The target is a death domain-containing protein from Muraenolepis orangiensis.

Target sequence: MPNKFNVRRGQDLSEIQLLQVAETLGQEWEQAAIYLKLSITDLDNIKAERQASVSMQKLKMLVLWKKQRPPGEATAQHLLSSLEDLKDLSCEARQILEEMMKE

Starting nanobody, numbered sequentially along the chain: QVQLQESGGGLVQAGGSLRLSCAASGSISSLLFMGWYRQAPGKEREQVAGIYKDGTLNYADSVKGRFTISRDNDTVYLQMNSLKPEDTAVYYCAAVSARRRRGSPLIKYWGQGTQVTVSS

Predicted starting complex, target first:
Amino acid sequence: MPNKFNVRRGQDLSEIQLLQVAETLGQEWEQAAIYLKLSITDLDNIKAERQASVSMQKLKMLVLWKKQRPPGEATAQHLLSSLEDLKDLSCEARQILEEMMKE
Amino acid sequence: QVQLQESGGGLVQAGGSLRLSCAASGSISSLLFMGWYRQAPGKEREQVAGIYKDGTLNYADSVKGRFTISRDNDTVYLQMNSLKPEDTAVYYCAAVSARRRRGSPLIKYWGQGTQVTVSS
Repeated sequence: MPNKFNVRRGQDLSEIQLLQVAETLGQEWEQAAIYLKLSITDLDNIKAERQASVSMQKLKMLVLWKKQRPPGEATAQHLLSSLEDLKDLSCEARQILEEMMKE
Repeated sequence: QVQLQESGGGLVQAGGSLRLSCAASGSISSLLFMGWYRQAPGKEREQVAGIYKDGTLNYADSVKGRFTISRDNDTVYLQMNSLKPEDTAVYYCAAVSARRRRGSPLIKYWGQGTQVTVSS
């Protein structure tokens, strides 16, 4: 794809940034996992870990999403685009991702 | 409220092909995912292939290039070519639906399973 418009390419989200996003997610986070193309097994394994708080489960979900992406395809823009049709996505999650896209 | 019915399993020699079908009925308009899982004896159930609501297809690495998933309305198909003995398993149709209420878990539906046996 030509880079004529030179849209600023975000870098892949760091684990600190993923934690910040995870902290904004609400009860919709399991639906988010499916929109992010995680498998039923991935989600079940995340939820079965008895020591993990819900906050840790949300972070593990996002970390797994990033691990499944090719380098350069786990940016804030990619994450926001993947969740575009999730109407229950928290306003805070949408806002923080939009801010991360601007750096 | 979703029922899944698999068909198409059986015994086939290595290198052969089978086509699995899964018919969904009930409240299917809310499905986020339909696909196939398999479980071999002594192993955990694993995702083989799936179709997400936006049309994205996923495949396990072990079946890429040999298996093809497709959907026609409320029926999902798995075309399995170049079958190997290690593909022997019970294959399950699976579906995931969103709950309309916030805070509710995802609803997962499973078929009864169909045996696929690949002999050498």

Every structure and outcome here is a computed view of the interface, with nothing measured in a laboratory.

We begin with p.Tyr52Met, p.Asp54Glu, p.Gly103Ala and p.Leu106Trp. In the binder's CDR2, Tyr52 lies against target Ile34 and Lys37 and hydrogen-bonds to the backbone of Lys37 and Leu38, while Asp54 forms a salt bridge with Lys37. In CDR3, the Gly103 backbone bonds to target Gln27, and Leu106 rests on Glu30, Gln31 and Ile34. Computed binding drops steeply, and no reliable pose emerges. Methionine cannot make tyrosine's hydrogen bonds and tryptophan may be too bulky, but these effects cannot be separated.

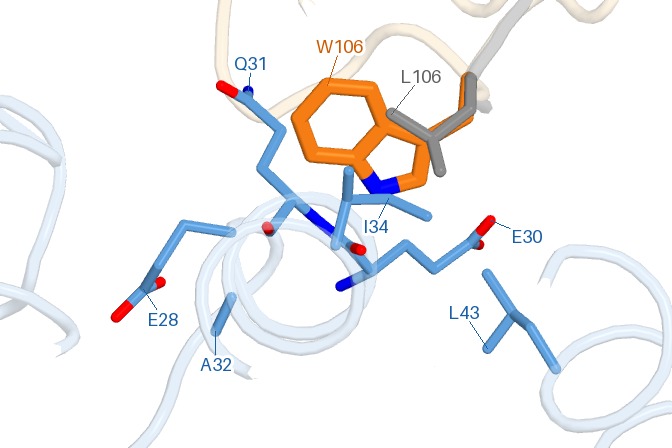
Position 106 with p.Leu106Trp overlaid on the earlier pose near target Glu30, Gln31 and Ile34; old side chains are gray, new ones orange and target residues blue. Throughout, dashed lines are the polar contacts of just the one model drawn; some don't hold up in repeat predictions, and the text doesn't count them.

Next come p.Ser104Gly and p.Leu106Val, both in CDR3. Ser104 has no lasting contact, and Leu106 covers target Glu30, Gln31 and Ile34. This pair is predicted to improve binding and becomes the parent sequence. Gly104 grazes target Gln27 and Gln31; Val106 gives up Ile34, keeps its other neighbors and adds a backbone hydrogen bond to Glu30. Smaller residues may let the loop settle closer to the helix.

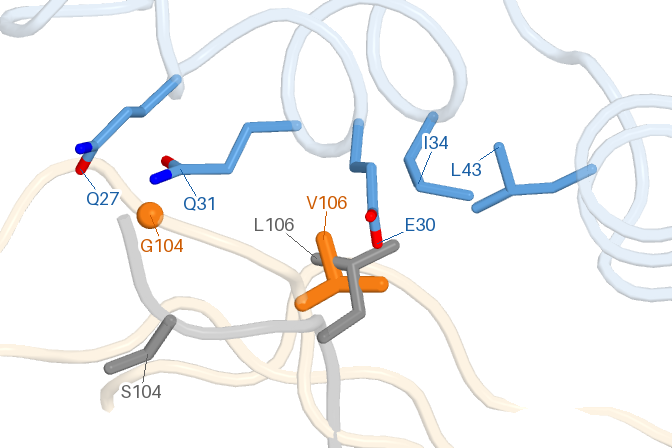
Substitutions p.Leu106Val and p.Ser104Gly beside target Gln27, Glu30 and Gln31.

With p.Tyr52Lys and p.Val106His, we replace the ring at target Lys37 and the valine at Glu30. The variant is predicted to be strongly deleterious, and its placement is uncertain. Lysine would bring a positive charge beside Lys37, and histidine may fit poorly on the helix.

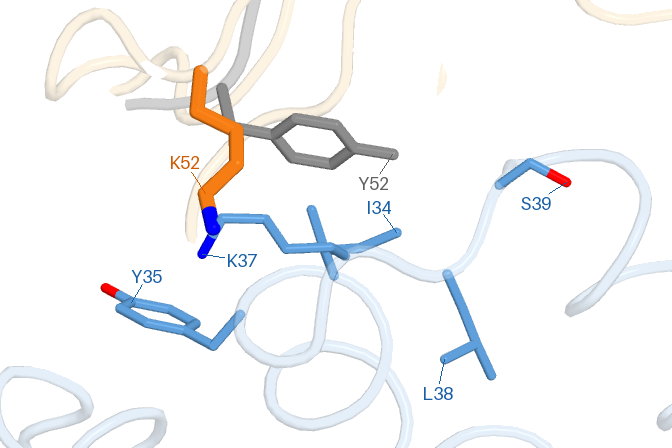
Substitution p.Tyr52Lys overlaid on the earlier pose near target Ile34, Lys37 and Leu38.

Now consider p.Gly103Ser and p.Gly104Leu. In the parent sequence, Gly103 bonds backbone to backbone with target Glu28, and Gly104 brushes Gln27 and Gln31. Computed binding goes down. Ser103 only skims target Gln27, Leu104 finds no stable partner, and Val106 loses its bond to Glu30, although binder Lys108 gains packing against Asp44. The loop may need a conformation that glycine reaches more easily.

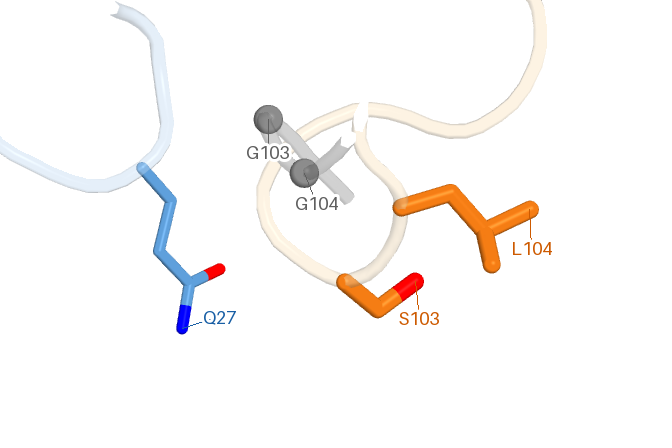
Substitutions p.Gly103Ser and p.Gly104Leu near target Gln27, with the old binder overlaid on the new pose.

Substitutions p.Val96Thr and p.Gly104Val alter a CDR3 valine that sits against target Ile34 and Ile40, and the glycine near Gln27 and Gln31. They are predicted to impair binding severely, leaving no dependable pose. Threonine has valine's shape but would press a hydroxyl onto a hydrophobic patch; a stiffer position 104 could also contribute.

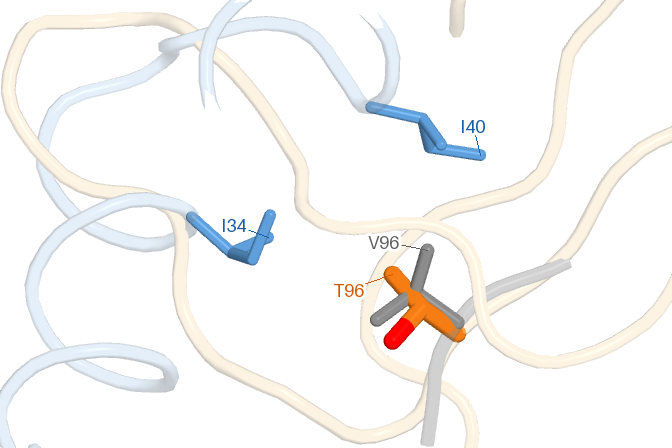
Substitution p.Val96Thr overlaid on the earlier pose beside target Ile34 and Ile40.

The following variant combines p.Asp54Ala, at the salt bridge to target Lys37, with p.Val106His, at the contact with Glu30 and Gln31. Computed binding falls sharply, and the complex cannot be placed with confidence. Alanine cannot pair with lysine, but histidine at 106 has already appeared in a similar result, so either could be responsible.

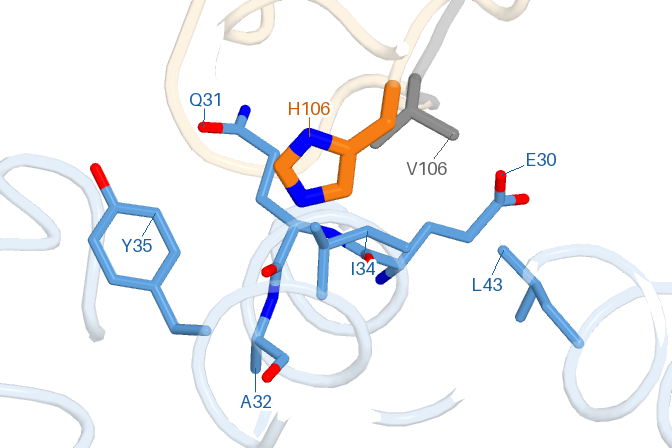
Substitution p.Val106His overlaid on the earlier pose near target Glu30, Gln31 and Ile34.

We turn to p.Asn58Leu in CDR2 and p.Arg102Ile in CDR3. Asn58 lightly touches target Lys37, as Arg102 does Gln31 and Asp88. The pair is predicted to be highly deleterious. Leu58 grazes target Ser39, Ile102 lies against Asp88, and the binder's framework Trp110 leaves Ile40. Hydrophobic groups probably suit these polar neighbors poorly, though the contacts hardly explain so large a drop.

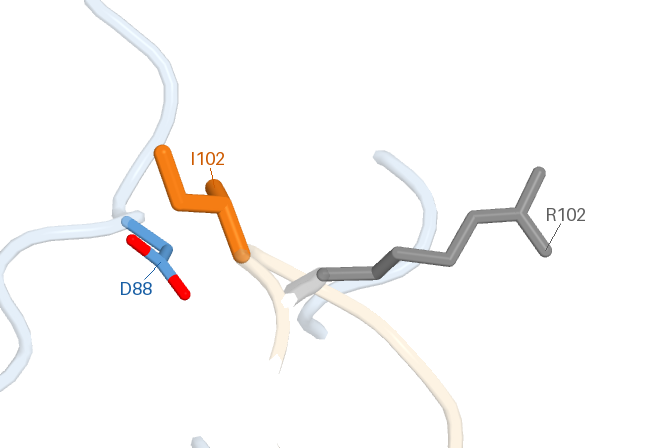
Substitution p.Arg102Ile beside target Asp88.

Take p.Gly104Arg with p.Lys108Arg. Gly104 skims target Gln27 and Gln31, while Lys108, in CDR3, packs against Ile40 and pairs with Asp44. These substitutions are predicted to impair binding. The Arg104 backbone bonds to target Gln31, and Arg108 keeps the lysine's contacts and adds a salt bridge to Glu30. However, it also approaches target Lys47, and Val106 loses its bond to Glu30. Repulsion and a shifted loop may outweigh the gains.

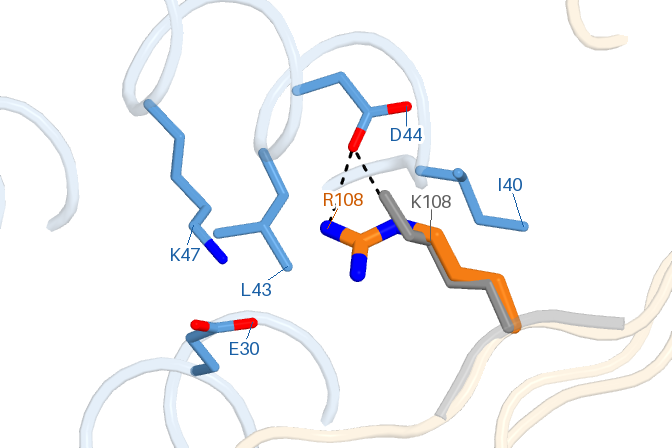
Substitution p.Lys108Arg among target Glu30, Ile40, Asp44 and Lys47.

In p.Phe33Leu and p.Tyr52Phe, the original residues are a CDR1 ring on target Ile40 and the tyrosine bonded to the backbone of Lys37 and Leu38. Computed binding decreases. Leu33 reaches target Ile34 as well as Ile40, but binder Trp110 loses Ile40. Phe52 preserves the ring's packing without the hydrogen bonds, which suggests that the hydroxyl matters, although the substitution at 33 may share the cost.

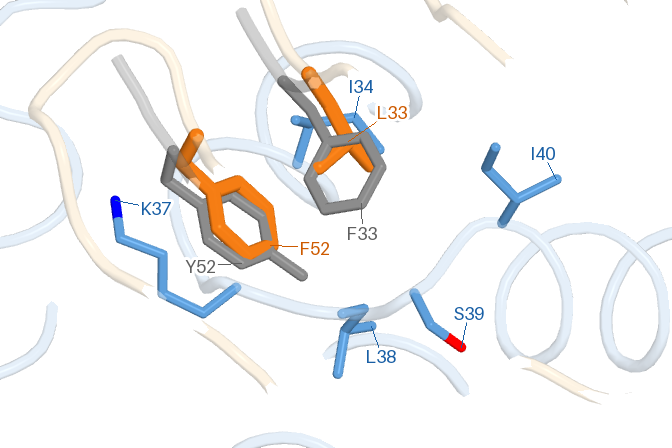
Substitutions p.Tyr52Phe and p.Phe33Leu near target Ile34, Lys37, Leu38 and Ile40.

Then we have p.Met34Ile in CDR1 and p.Ala98Pro in CDR3. The binder's Met34 makes no consistent target contact, and Ala98 rests on target Gln31. The variant is predicted to be beneficial, and both substitutions enter the parent sequence. Pro98 still rests on Gln31 and the binder's Ile34 stays off the interface, so contacts offer no explanation. Proline may steady the loop, or isoleucine may improve internal packing.

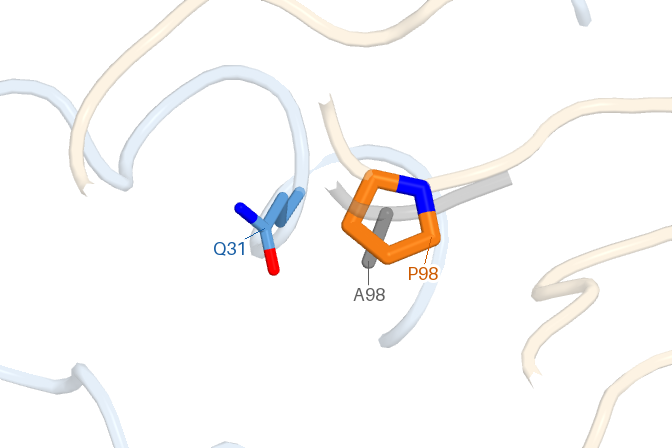
Substitution p.Ala98Pro beside target Gln31.

The next variant carries p.Val96Leu, p.Gly103Phe, p.Gly104Thr and p.Val106Pro. Val96 contacts target Ile34 and Ile40, Gly103 now has no regular partner, Gly104 brushes Gln27 and Gln31, and Val106 sits on Glu30 and Gln31. A large loss of binding is predicted, with no trustworthy pose. Proline lacks a backbone amide hydrogen, which the bond to Glu30 may need, and the added bulk elsewhere could distort CDR3.

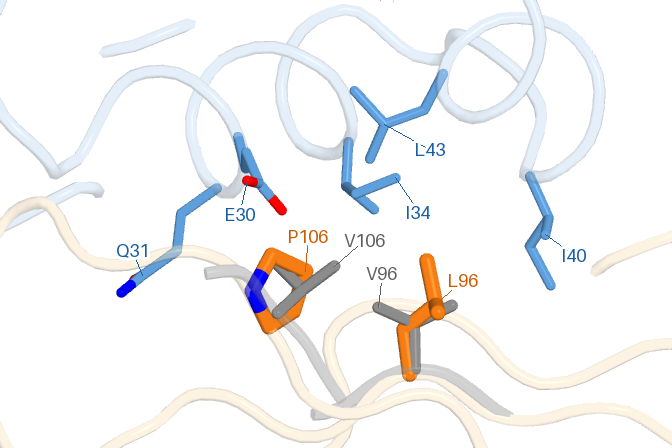
Substitutions p.Val106Pro and p.Val96Leu overlaid on the earlier pose near target Glu30, Gln31, Ile34 and Ile40.

Substitutions p.Tyr52Arg and p.Pro98Leu exchange the tyrosine at target Lys37 and Leu38 and the proline on Gln31. Computed binding goes far down, and the binding geometry is unresolved. Arginine could be repelled by Lys37, while leucine would remove any rigidity that proline provides.

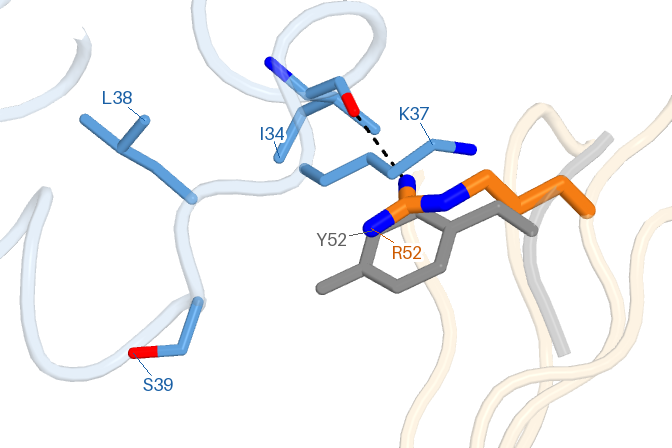
Substitution p.Tyr52Arg near target Ile34, Lys37 and Leu38.

With p.Asp54Thr and p.Thr56Glu, the negative charge moves along CDR2. Asp54 pairs with target Lys37, and Thr56 leans on the same lysine. This is predicted to impair binding greatly. Glu56 takes over the salt bridge, Thr54 meets target Tyr35, and the Gly103 backbone bonds to Gln31, but Tyr52 loses its hydrogen bonds to Lys37 and Leu38. The position of the charge seems to matter, perhaps because it keeps the tyrosine aligned.

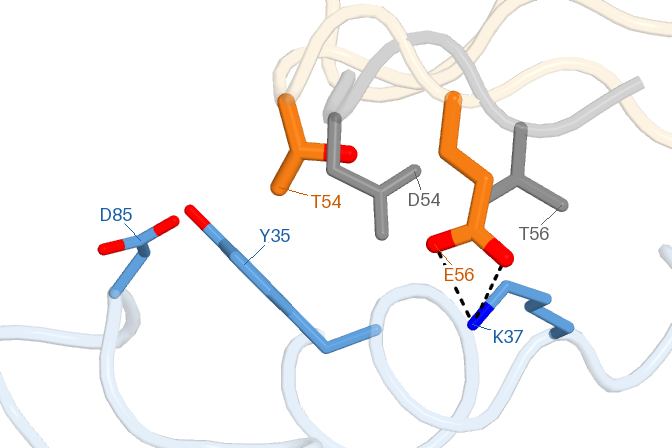
Substitutions p.Thr56Glu and p.Asp54Thr near target Tyr35 and Lys37.

Now we apply p.Leu32Asp, p.Tyr52Glu, p.Arg102His and p.Gly103Tyr. Leu32, in CDR1, lies on target Gln31, Ile34 and Tyr35, and Tyr52 holds the Lys37 region. Arg102 just reaches target Asp88, and Gly103 has no fixed partner. The set is predicted to be severely deleterious and yields no convincing pose. Burying carboxylates against target Ile34 and Tyr35 is a plausible cost.

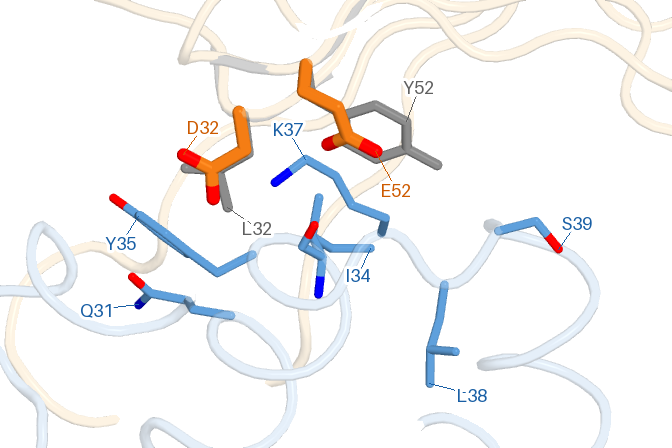
Substitutions p.Tyr52Glu and p.Leu32Asp overlaid on the earlier pose near target Ile34, Tyr35 and Lys37.

Another variant brings together p.Thr56Ser, p.Arg101Ser, p.Pro105Gly and p.Lys108Gln. Thr56 leans on target Lys37, Arg101 has no lasting contact, Pro105 grazes Glu30, and Lys108 engages Ile40 and Asp44. Computed binding goes up, making this the parent sequence. Gln108 stays on target Ile40 and hydrogen-bonds to Asp44. Ser56 only brushes Lys37, while Ser101 and Gly105 change little in contact. Elsewhere, the backbone of binder Arg45 bonds to target Thr41, Arg100 packs against Glu28, and Pro98 trades packing on Gln31 for a backbone hydrogen bond. A more pliable, less positive CDR3 may seat better, though no single substitution can be credited.

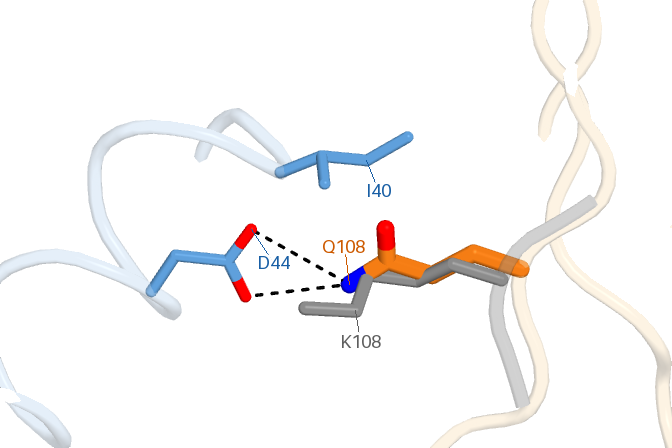
Substitution p.Lys108Gln beside target Ile40 and Asp44.

Consider p.Ser97Thr, p.Arg100Lys, p.Gly104Asp and p.Val106Phe, all in CDR3. Ser97 skims target Gln31; Arg100 packs against Glu28, hydrogen-bonds to Gln31 and pairs with Asp88. Gly104 brushes target Gln27 and Glu30, and Val106 bonds to Glu30 and contacts Gln31 and Leu43. The variant is predicted to impair binding heavily. Thr97 and Lys100 have no stable contacts, Asp104 meets target Gln27, and Phe106 covers Glu30, Ile34 and Leu43 without the backbone bond. Gly105 gains a backbone bond to target Gln31, but Leu32 and Pro98 lose their hold there, and Val96 leaves Ile34. Lysine probably cannot reproduce arginine's network, and phenylalanine may displace the loop.

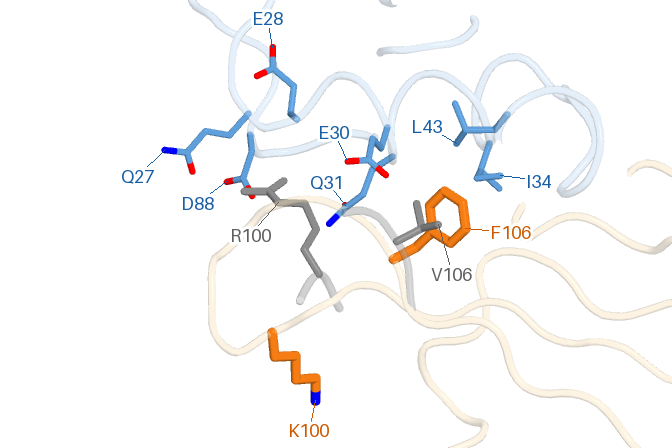
Substitutions p.Val106Phe and p.Arg100Lys near target Glu28, Glu30, Gln31 and Asp88.

The best design overall carries p.Met34Ile, p.Thr56Ser, p.Ala98Pro, p.Arg101Ser, p.Ser104Gly, p.Pro105Gly, p.Leu106Val and p.Lys108Gln. Its modelled interface is confident, and it is predicted to bind far better than the starting nanobody.

Final sequence: QVQLQESGGGLVQAGGSLRLSCAASGSISSLLFIGWYRQAPGKEREQVAGIYKDGSLNYADSVKGRFTISRDNDTVYLQMNSLKPEDTAVYYCAAVSPRRSRGGGVIQYWGQGTQVTVSS

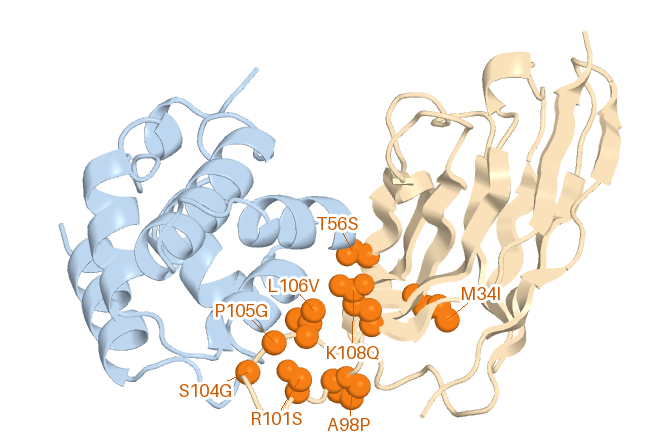
The final complex, with the target pale blue, the binder pale orange and side chains that differ from the start as orange spheres.

So what does this target want? The predictions favor hydrophobic cover for target Ile34, Tyr35 and Ile40, supplied by binder Leu32, Phe33, Val96 and the framework's Tyr37 and Trp110. At the target's Lys37 and Leu38 loop, they favor tyrosine at binder position 52, with both ring and hydroxyl, and aspartate at 54. Along target Glu30 and Gln31, they favor a compact valine at 106, proline at 98 and glycines at 103 to 105, allowing close backbone contact. Binder Arg100 links target Glu28, Gln31 and Asp88, and a neutral Gln108 serves Ile40 and Asp44.

The predictions disfavor charged residues at binder position 52, polar ones at 32 or 96, rings at 106, larger residues at 104 and moving the acid away from 54. Since every variant combines substitutions, these preferences remain inferences, but the computed pattern is consistent: added salt bridges do not make up for variants that lose the existing hydrogen bonds involving the backbone.